Engineer: The target is a protein-tyrosine-phosphatase from Bacillales.

Target sequence: MIDIHCHILNGIDDGPKTLEDSLQMAKQAVEQGFTDIIATPHHLKGQFSNPGDAVKRQVEHFNERLAKENIALTVHPGQEVRIHGEMLEGLANGSVLTLAGTKYILIEFPTESIPLFTQELFLICK

Starting binder sequence: MIKIIGKWEDEKYIYLLFFDENGKIIERIKRPKGQKPSLKYHEKHNKILKKFAKDDELFKKILFQ

A model of the two together, with the target as the first chain:
């Protein structure tokens, strides 16, 4: 199985605070039958800022630790990106990531504004 | 061409949203906030990915081994 929406990286959002908590999450995922997880830390949600290069570096370090601990899980870089006006510029410069280098982007919508943004966002992404 | 997967939440649930080319929601899944997702949620999640993203190289490799 793959999980495409997971706050598994430690110390960068409202997910796990420690590397040990992140490793425990990875062990539990393997026990549940996961082979792959896309790490999707919050990006531009309140105080959380996790640009694409920082996410990629932390994913690389985390995968090295998983291999060292013999945890049979692959973690891929991604983001849960709060909807904002500079997303196309961010995709071009790499500060905004798609999910694991695929054509899919995970966009977080505000509770109060999802009906206002849906049509315009899809027009931009065509 | 970039495609969107939406994340949205209300007071009780977190949703993943899948859209057609016109911005209409064609699939959605939900899980309770503040708890680990159930096995049933994960199974449904991967079943939707097999349909929605079957032409993507990464998802093909993982989902259809």
């Amino acid at each position: 199985m793959i999980d495409i929406h997971c706050h598994i990286l430690n110390g960068i959002d409202d997910g796990p605070k420690t590397l040990e908590d992140s490793l425990q999450m990875a062990k539990q995922a393997v026990e549940q039958g996961f082979t792959d997880i896309i790490a999707t830390p919050h990006h531009l949600k309140g105080q959380f800022s996790n640009p694409g290069d920082a996410v990629k570096r932390q994913v690389e370090h985390f995968n090295e630790r998983l291999a060292k601990e013999n945890i049979a899980l692959t973690v891929h870089p991604g983001q849960e990106v709060r909807i904002h006006g500079e997303m196309l510029e961010g995709l071009a410069n790499g500060s905004v990531l798609t999910l694991a280098g695929t054509k899919y982007i995970l966009i977080e919508f505000p509770t109060e504004s999802i009906p206002l943004f849906t049509q315009e966002l899809f027009l931009i992404c065509k | 061409m970039i495609k969107i997967i939406g994340k949205w939440e209300d007071e009780k649930y977190i949703y993943l949203l899948f859209f057609d080319e016109n911005g209409k929601i064609i699939e959605r899944i939900k899980r309770p906030k503040g708890q680990k997702p159930s096995l049933k949620y994960h199974e449904k999640h991967n079943k939707i990915l097999k349909k929605f993203a079957k032409d993507d190289e990464l998802f093909k490799k993982i989902l259809f081994q």

Analyst: All structures and effects on binding discussed here come from computation, not from experiment.

Engineer: The first step makes the replacements K7Y and E21D in the binder. How does it compare with the start?

Analyst: It ranks worse, so the starting design remains the template. K7, on the binder's first strand, forms salt bridges with target E80 and E108. Tyrosine keeps the backbone hydrogen bonds to target I107 and F109 but has no charge to offer those acids. In the loop, D21 retains the backbone bond to target K126. The lost salt bridges are the likelier cause, though neither replacement is isolated.

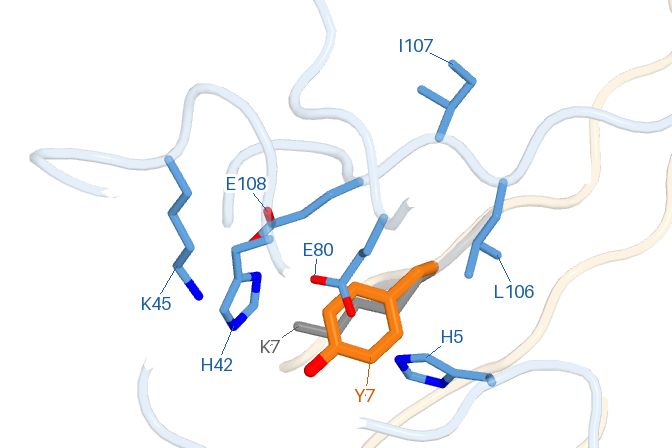
K7Y near target E80 and E108, with the old side chain gray, the new one orange and target residues blue. These views use one predicted model apiece and draw its polar contacts as dashes; the description keeps to bonds found in a majority of the models.

Engineer: What about K3P with D56I?

Analyst: The pair is strongly disfavored by the calculation, and the binder can no longer be placed reliably. In the template, K3 on the first strand pairs its backbone with target K103 and I105, while loop residue D56 rests against target T102 and Y104. Proline lacks an amide hydrogen and could disrupt strand pairing, but D56I may also contribute.

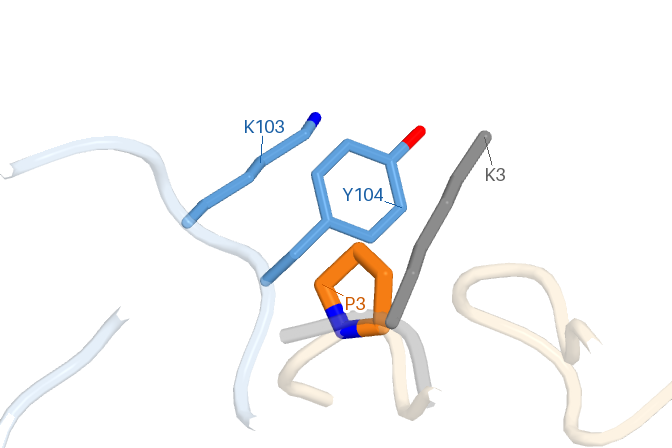
K3P beside target K103 and Y104.

Engineer: And N46R with L49R, both in the first helix?

Analyst: Predicted affinity falls sharply. N46 lies against target M1 and hydrogen-bonds to the backbone of target I2, and L49 covers target I4. With the arginines, the binder shifts: R46 has no lasting contact, and R49 reaches target E31 and Q32 instead. Long, charged side chains seem ill suited to this largely nonpolar patch.

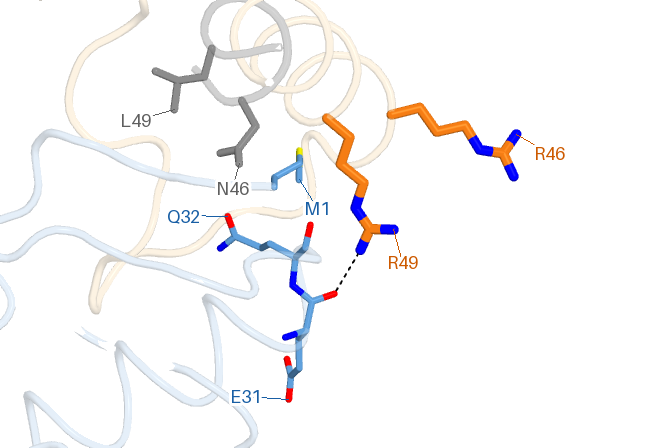
L49R and N46R with target M1, E31 and Q32, the old binder overlaid on the new pose.

Engineer: What do F52V and L63V do?

Analyst: The modelled interface improves, and this becomes the template. In the first helix, V52 keeps the backbone hydrogen bond to target Y104 but gives up the ring's packing there. In the second, V63 only grazes target I2, which leucine contacted. Binder D55 and D56 gain hydrogen bonds involving backbone at target K103. Smaller side chains may let this region settle differently, but neither replacement can be credited alone.

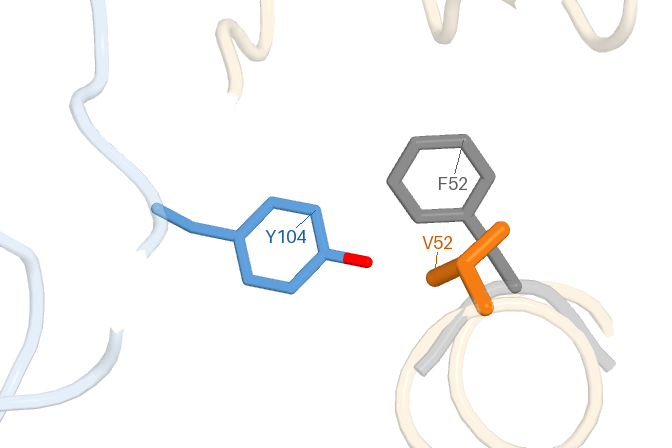
F52V next to target Y104.

Engineer: How does that template respond to I26K and H45P?

Analyst: It ranks far worse. Position 26, on the third strand, has no persistent target contact with either residue. H45, in the first helix, lies against target D3 and I4, and proline loses both. Proline probably distorts the helix too, although lysine at 26 could separately unsettle the binder's fold.

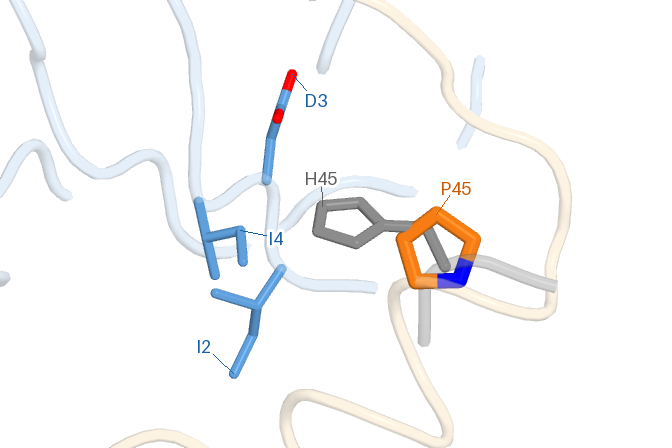
H45P near target I2, D3 and I4.

Engineer: Suppose the second strand takes L16I and F19L.

Analyst: Predicted affinity falls. I16 still meets target H5, as leucine does. F19 lies against target F122, whereas the smaller L19 merely brushes target F109. Losing the aromatic contact is a plausible cause, but the two replacements are not separated.

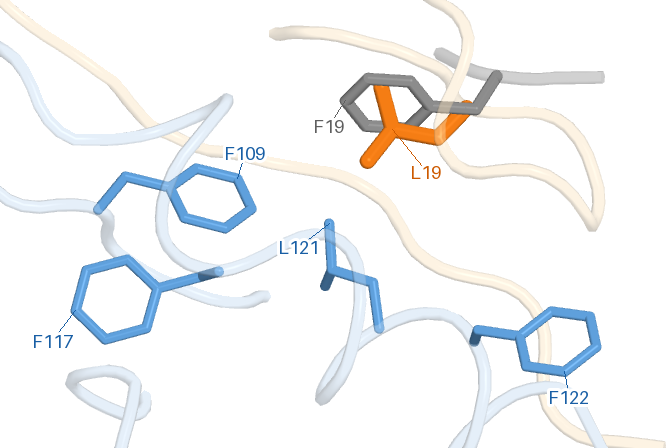
F19L among target F109, F117, L121 and F122.

Engineer: What happens with L39F and L49Q in the first helix?

Analyst: The modelled interface deteriorates badly. L39 hardly reaches target M1, and phenylalanine contacts target Q32 instead. Q49 stays against target I4 and adds contact with target I2, including a hydrogen bond to its backbone, but binder N46 loses its own bond there and binder I5 leaves target I4. The new contacts apparently do not offset that rearrangement, whichever replacement drives it.

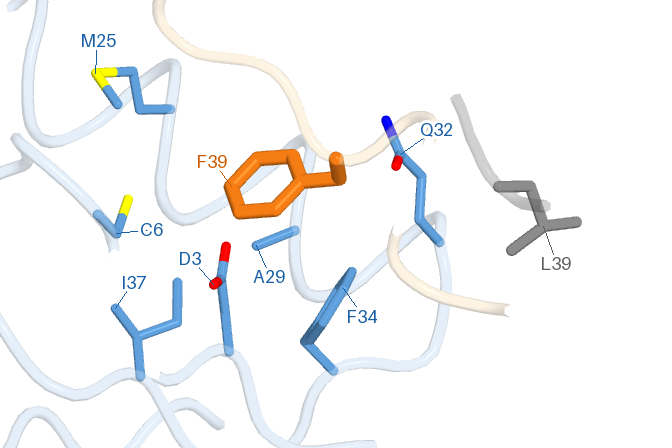
L39F near target M25, A29, Q32 and F34, the old binder overlaid on the new pose.

Engineer: The next step is F59I alone, in the second helix.

Analyst: It is disfavored by the calculation. The phenylalanine ring spans target I4, T102 and Y104, while isoleucine reaches only Y104. Binder D55 and D56 also lose hydrogen bonds to target K103. Being hydrophobic seems insufficient here without the ring's size and shape.

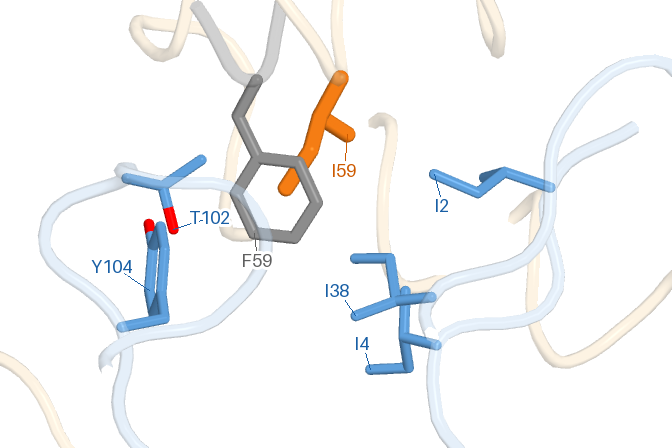
F59I among target I2, I4, I38, T102 and Y104.

Engineer: And F59Q at the same position?

Analyst: Predicted affinity drops steeply. Glutamine holds none of the ring's contacts, and binder V52 loses its backbone bond to target Y104. Binder D56 gains a salt bridge with target K103, evidently too little to compensate. Together, these steps suggest that the site needs both bulk and nonpolar character.

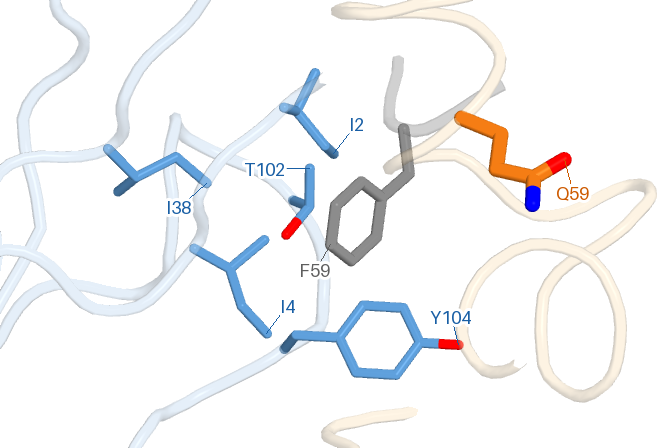
F59Q among target I2, I4, I38, T102 and Y104.

Engineer: How do I14V and D56Y fare?

Analyst: They rank much worse. Position 14, on the second strand, only skims target H5 either way. D56 touches target T102 and K103 and hydrogen-bonds to the K103 backbone, whereas tyrosine keeps no stable contact. Binder V52 and D55 lose their backbone bonds to the target as well. The loop between the helices may need a small polar residue, though both replacements of D56 come with a second change.

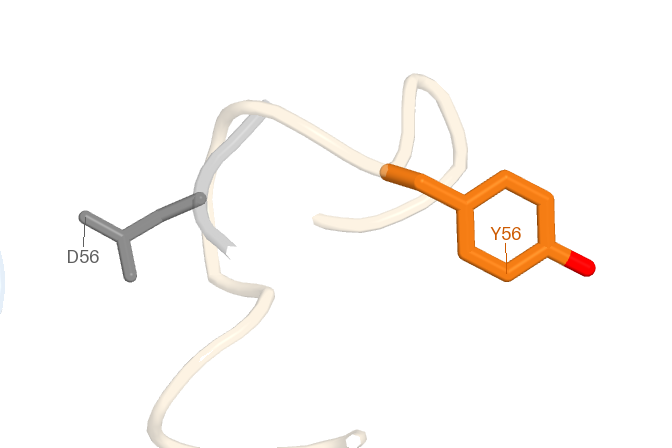
D56Y, with the old binder overlaid on the new pose and no target residue near enough to draw.

Engineer: What about H42Y in the binder's first helix?

Analyst: Predicted affinity is essentially unchanged, so the template keeps histidine. Both rings lie against target M1 and F34, and tyrosine also reaches target D3. Either flat ring appears to serve, and the added contact brings no clear gain.

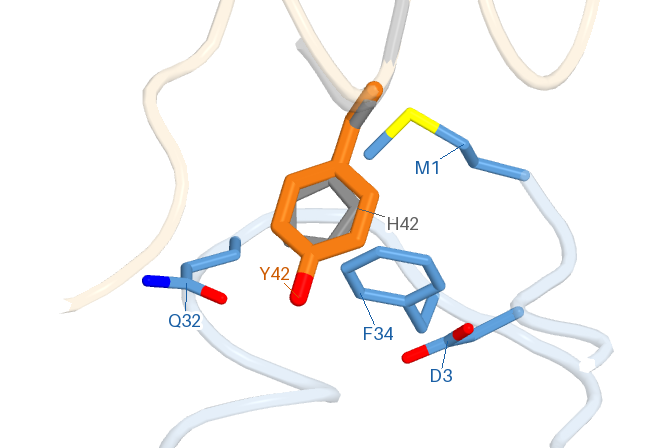
H42Y near target M1, D3, Q32 and F34.

Engineer: And I62K, in the second helix?

Analyst: The modelled interface deteriorates. Isoleucine sits against target I2, D36 and H76. Lysine forms a salt bridge with D36 but leaves I2 and H76. The nonpolar packing seems to be worth more than the charge pair, which must compete with water.

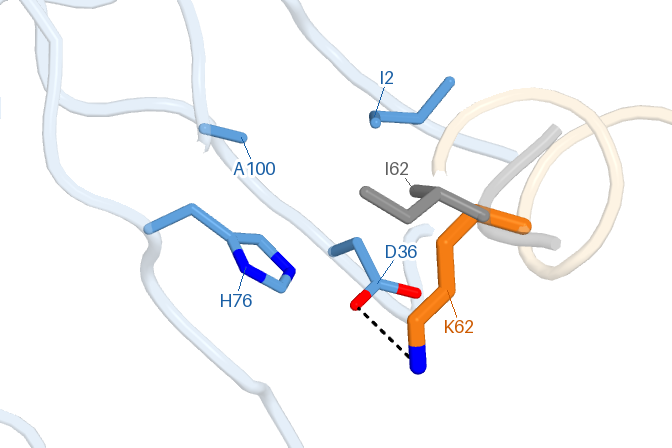
I62K near target I2, D36, H76 and A100.

Engineer: Returning to the first helix, what does H45Q do?

Analyst: It is favored by the calculation and joins the template. Histidine lies against target D3 and I4. Glutamine keeps the I4 contact and adds hydrogen bonds to D3 and the I4 backbone, while binder L49 and V63 gain contact with target I2. Its flexible amide, both donor and acceptor, probably reaches polar groups that the rigid ring misses.

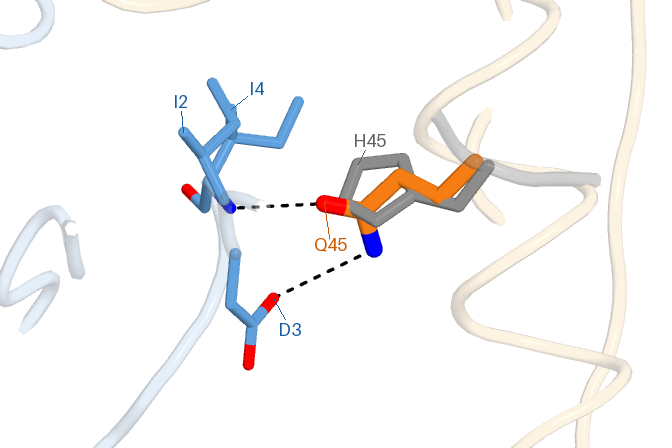
H45Q beside target I2, D3 and I4.

Engineer: On this template, what comes of K7Y with K36L?

Analyst: Predicted affinity falls a long way. Tyrosine again forfeits the salt bridges to target E80 and E108, and leucine removes the hydrogen bond from loop residue K36 to target Q28. Binder W8 also loses its bonds to the backbone of target P110 and T111. Both lysines may matter, but their shares cannot be separated.

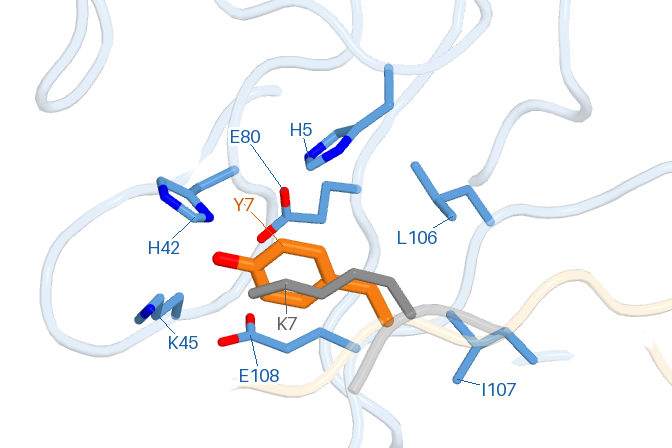
K7Y near target H5, E80 and E108.

Engineer: What about K36E by itself?

Analyst: It is heavily disfavored by the calculation. The hydrogen bond to target Q28 disappears, and the glutamate sits near target D3, another negative charge. Binder Q45 also trades its bond to the backbone of target I4 for one to target I2. Repulsion may add to the harm, but the loss shared with leucine is the positive, hydrogen-bonding tip.

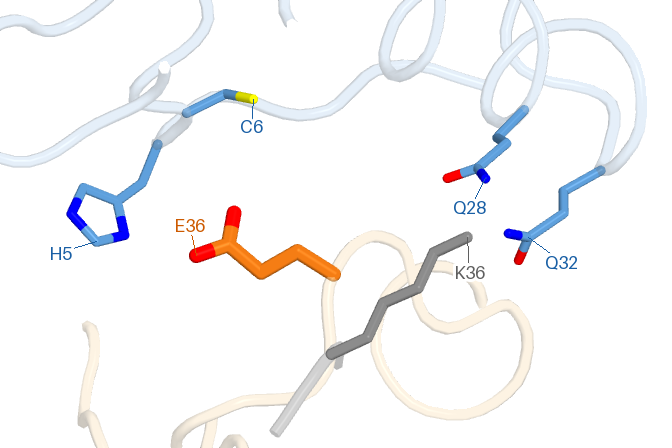
K36E near target H5, C6, Q28 and Q32.

Engineer: How does R31E, on the third strand, compare?

Analyst: It ranks about the same and is not carried forward. Arginine makes only glancing contact with target H5, and glutamate makes none that lasts. The charge reversal is probably tolerated because this position is peripheral.

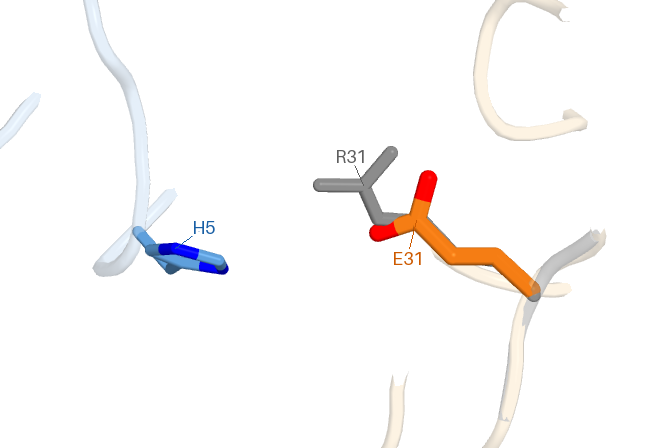
R31E near target H5.

Engineer: And V52F, which restores the starting residue?

Analyst: The modelled interface holds about level, so valine stays. In this template, both residues touch target Y104 and bond to it through their backbone. This hints that the earlier gain owes more to L63V or to the combination, but H45Q is now present, so the comparison is indirect.

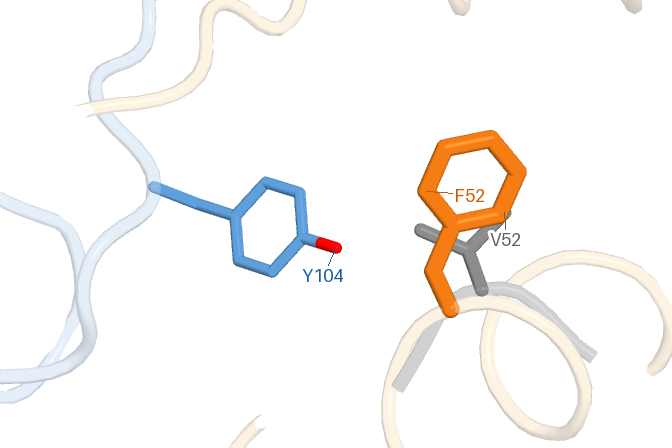
V52F next to target Y104.

Engineer: What does N46W do in the first helix?

Analyst: It ranks worse. Tryptophan still touches target M1 but loses asparagine's hydrogen bond to the backbone of target I2, and binder L49 and V63 lose contact with I2. As with arginine here, a large side chain seems unable to stand in for the compact amide.

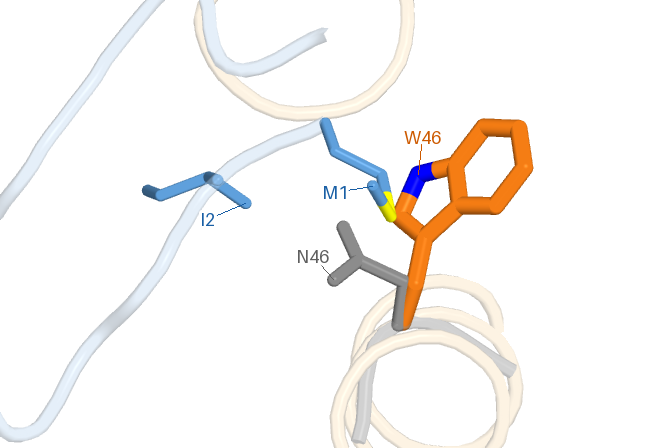
N46W beside target M1 and I2.

Engineer: Which design is best overall?

Analyst: The template carrying H45Q, F52V and L63V. It ranks far better than the start, and its interface is predicted with confidence.

Final binder sequence: MIKIIGKWEDEKYIYLLFFDENGKIIERIKRPKGQKPSLKYHEKQNKILKKVAKDDELFKKIVFQ

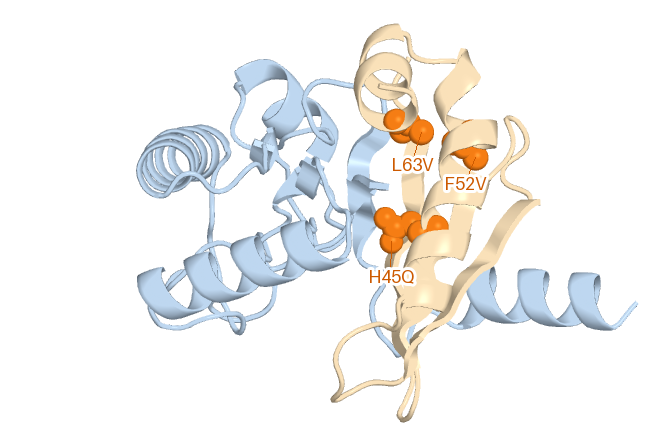
The final complex, with the target pale blue, the binder pale orange and side chains that differ from the start as orange spheres.

Engineer: So what does this target want from a binder?

Analyst: The predictions favor a binder strand, through K3, I5 and K7, pairing its backbone with the target from K103 to F109. They favor lysine at binder position 7, facing target E80 and E108, and at 36, reaching target Q28, though only 36 is changed alone.

Along the target's first residues, they favor binder amides Q45 and N46 for hydrogen bonding, with nonpolar side chains beside them: a large ring at 59 over target I4, T102 and Y104, isoleucine at 62 and probably leucine at 49. Evidence from paired replacements also supports keeping binder F19 and D56. Binder positions 31, 42 and 52 tolerate the alternatives tried.

The calculations argue against proline in the pairing strand or first helix, a negative charge at 36, bulk at 46, and trading nonpolar packing for polar or charged groups, even when a new salt bridge appears.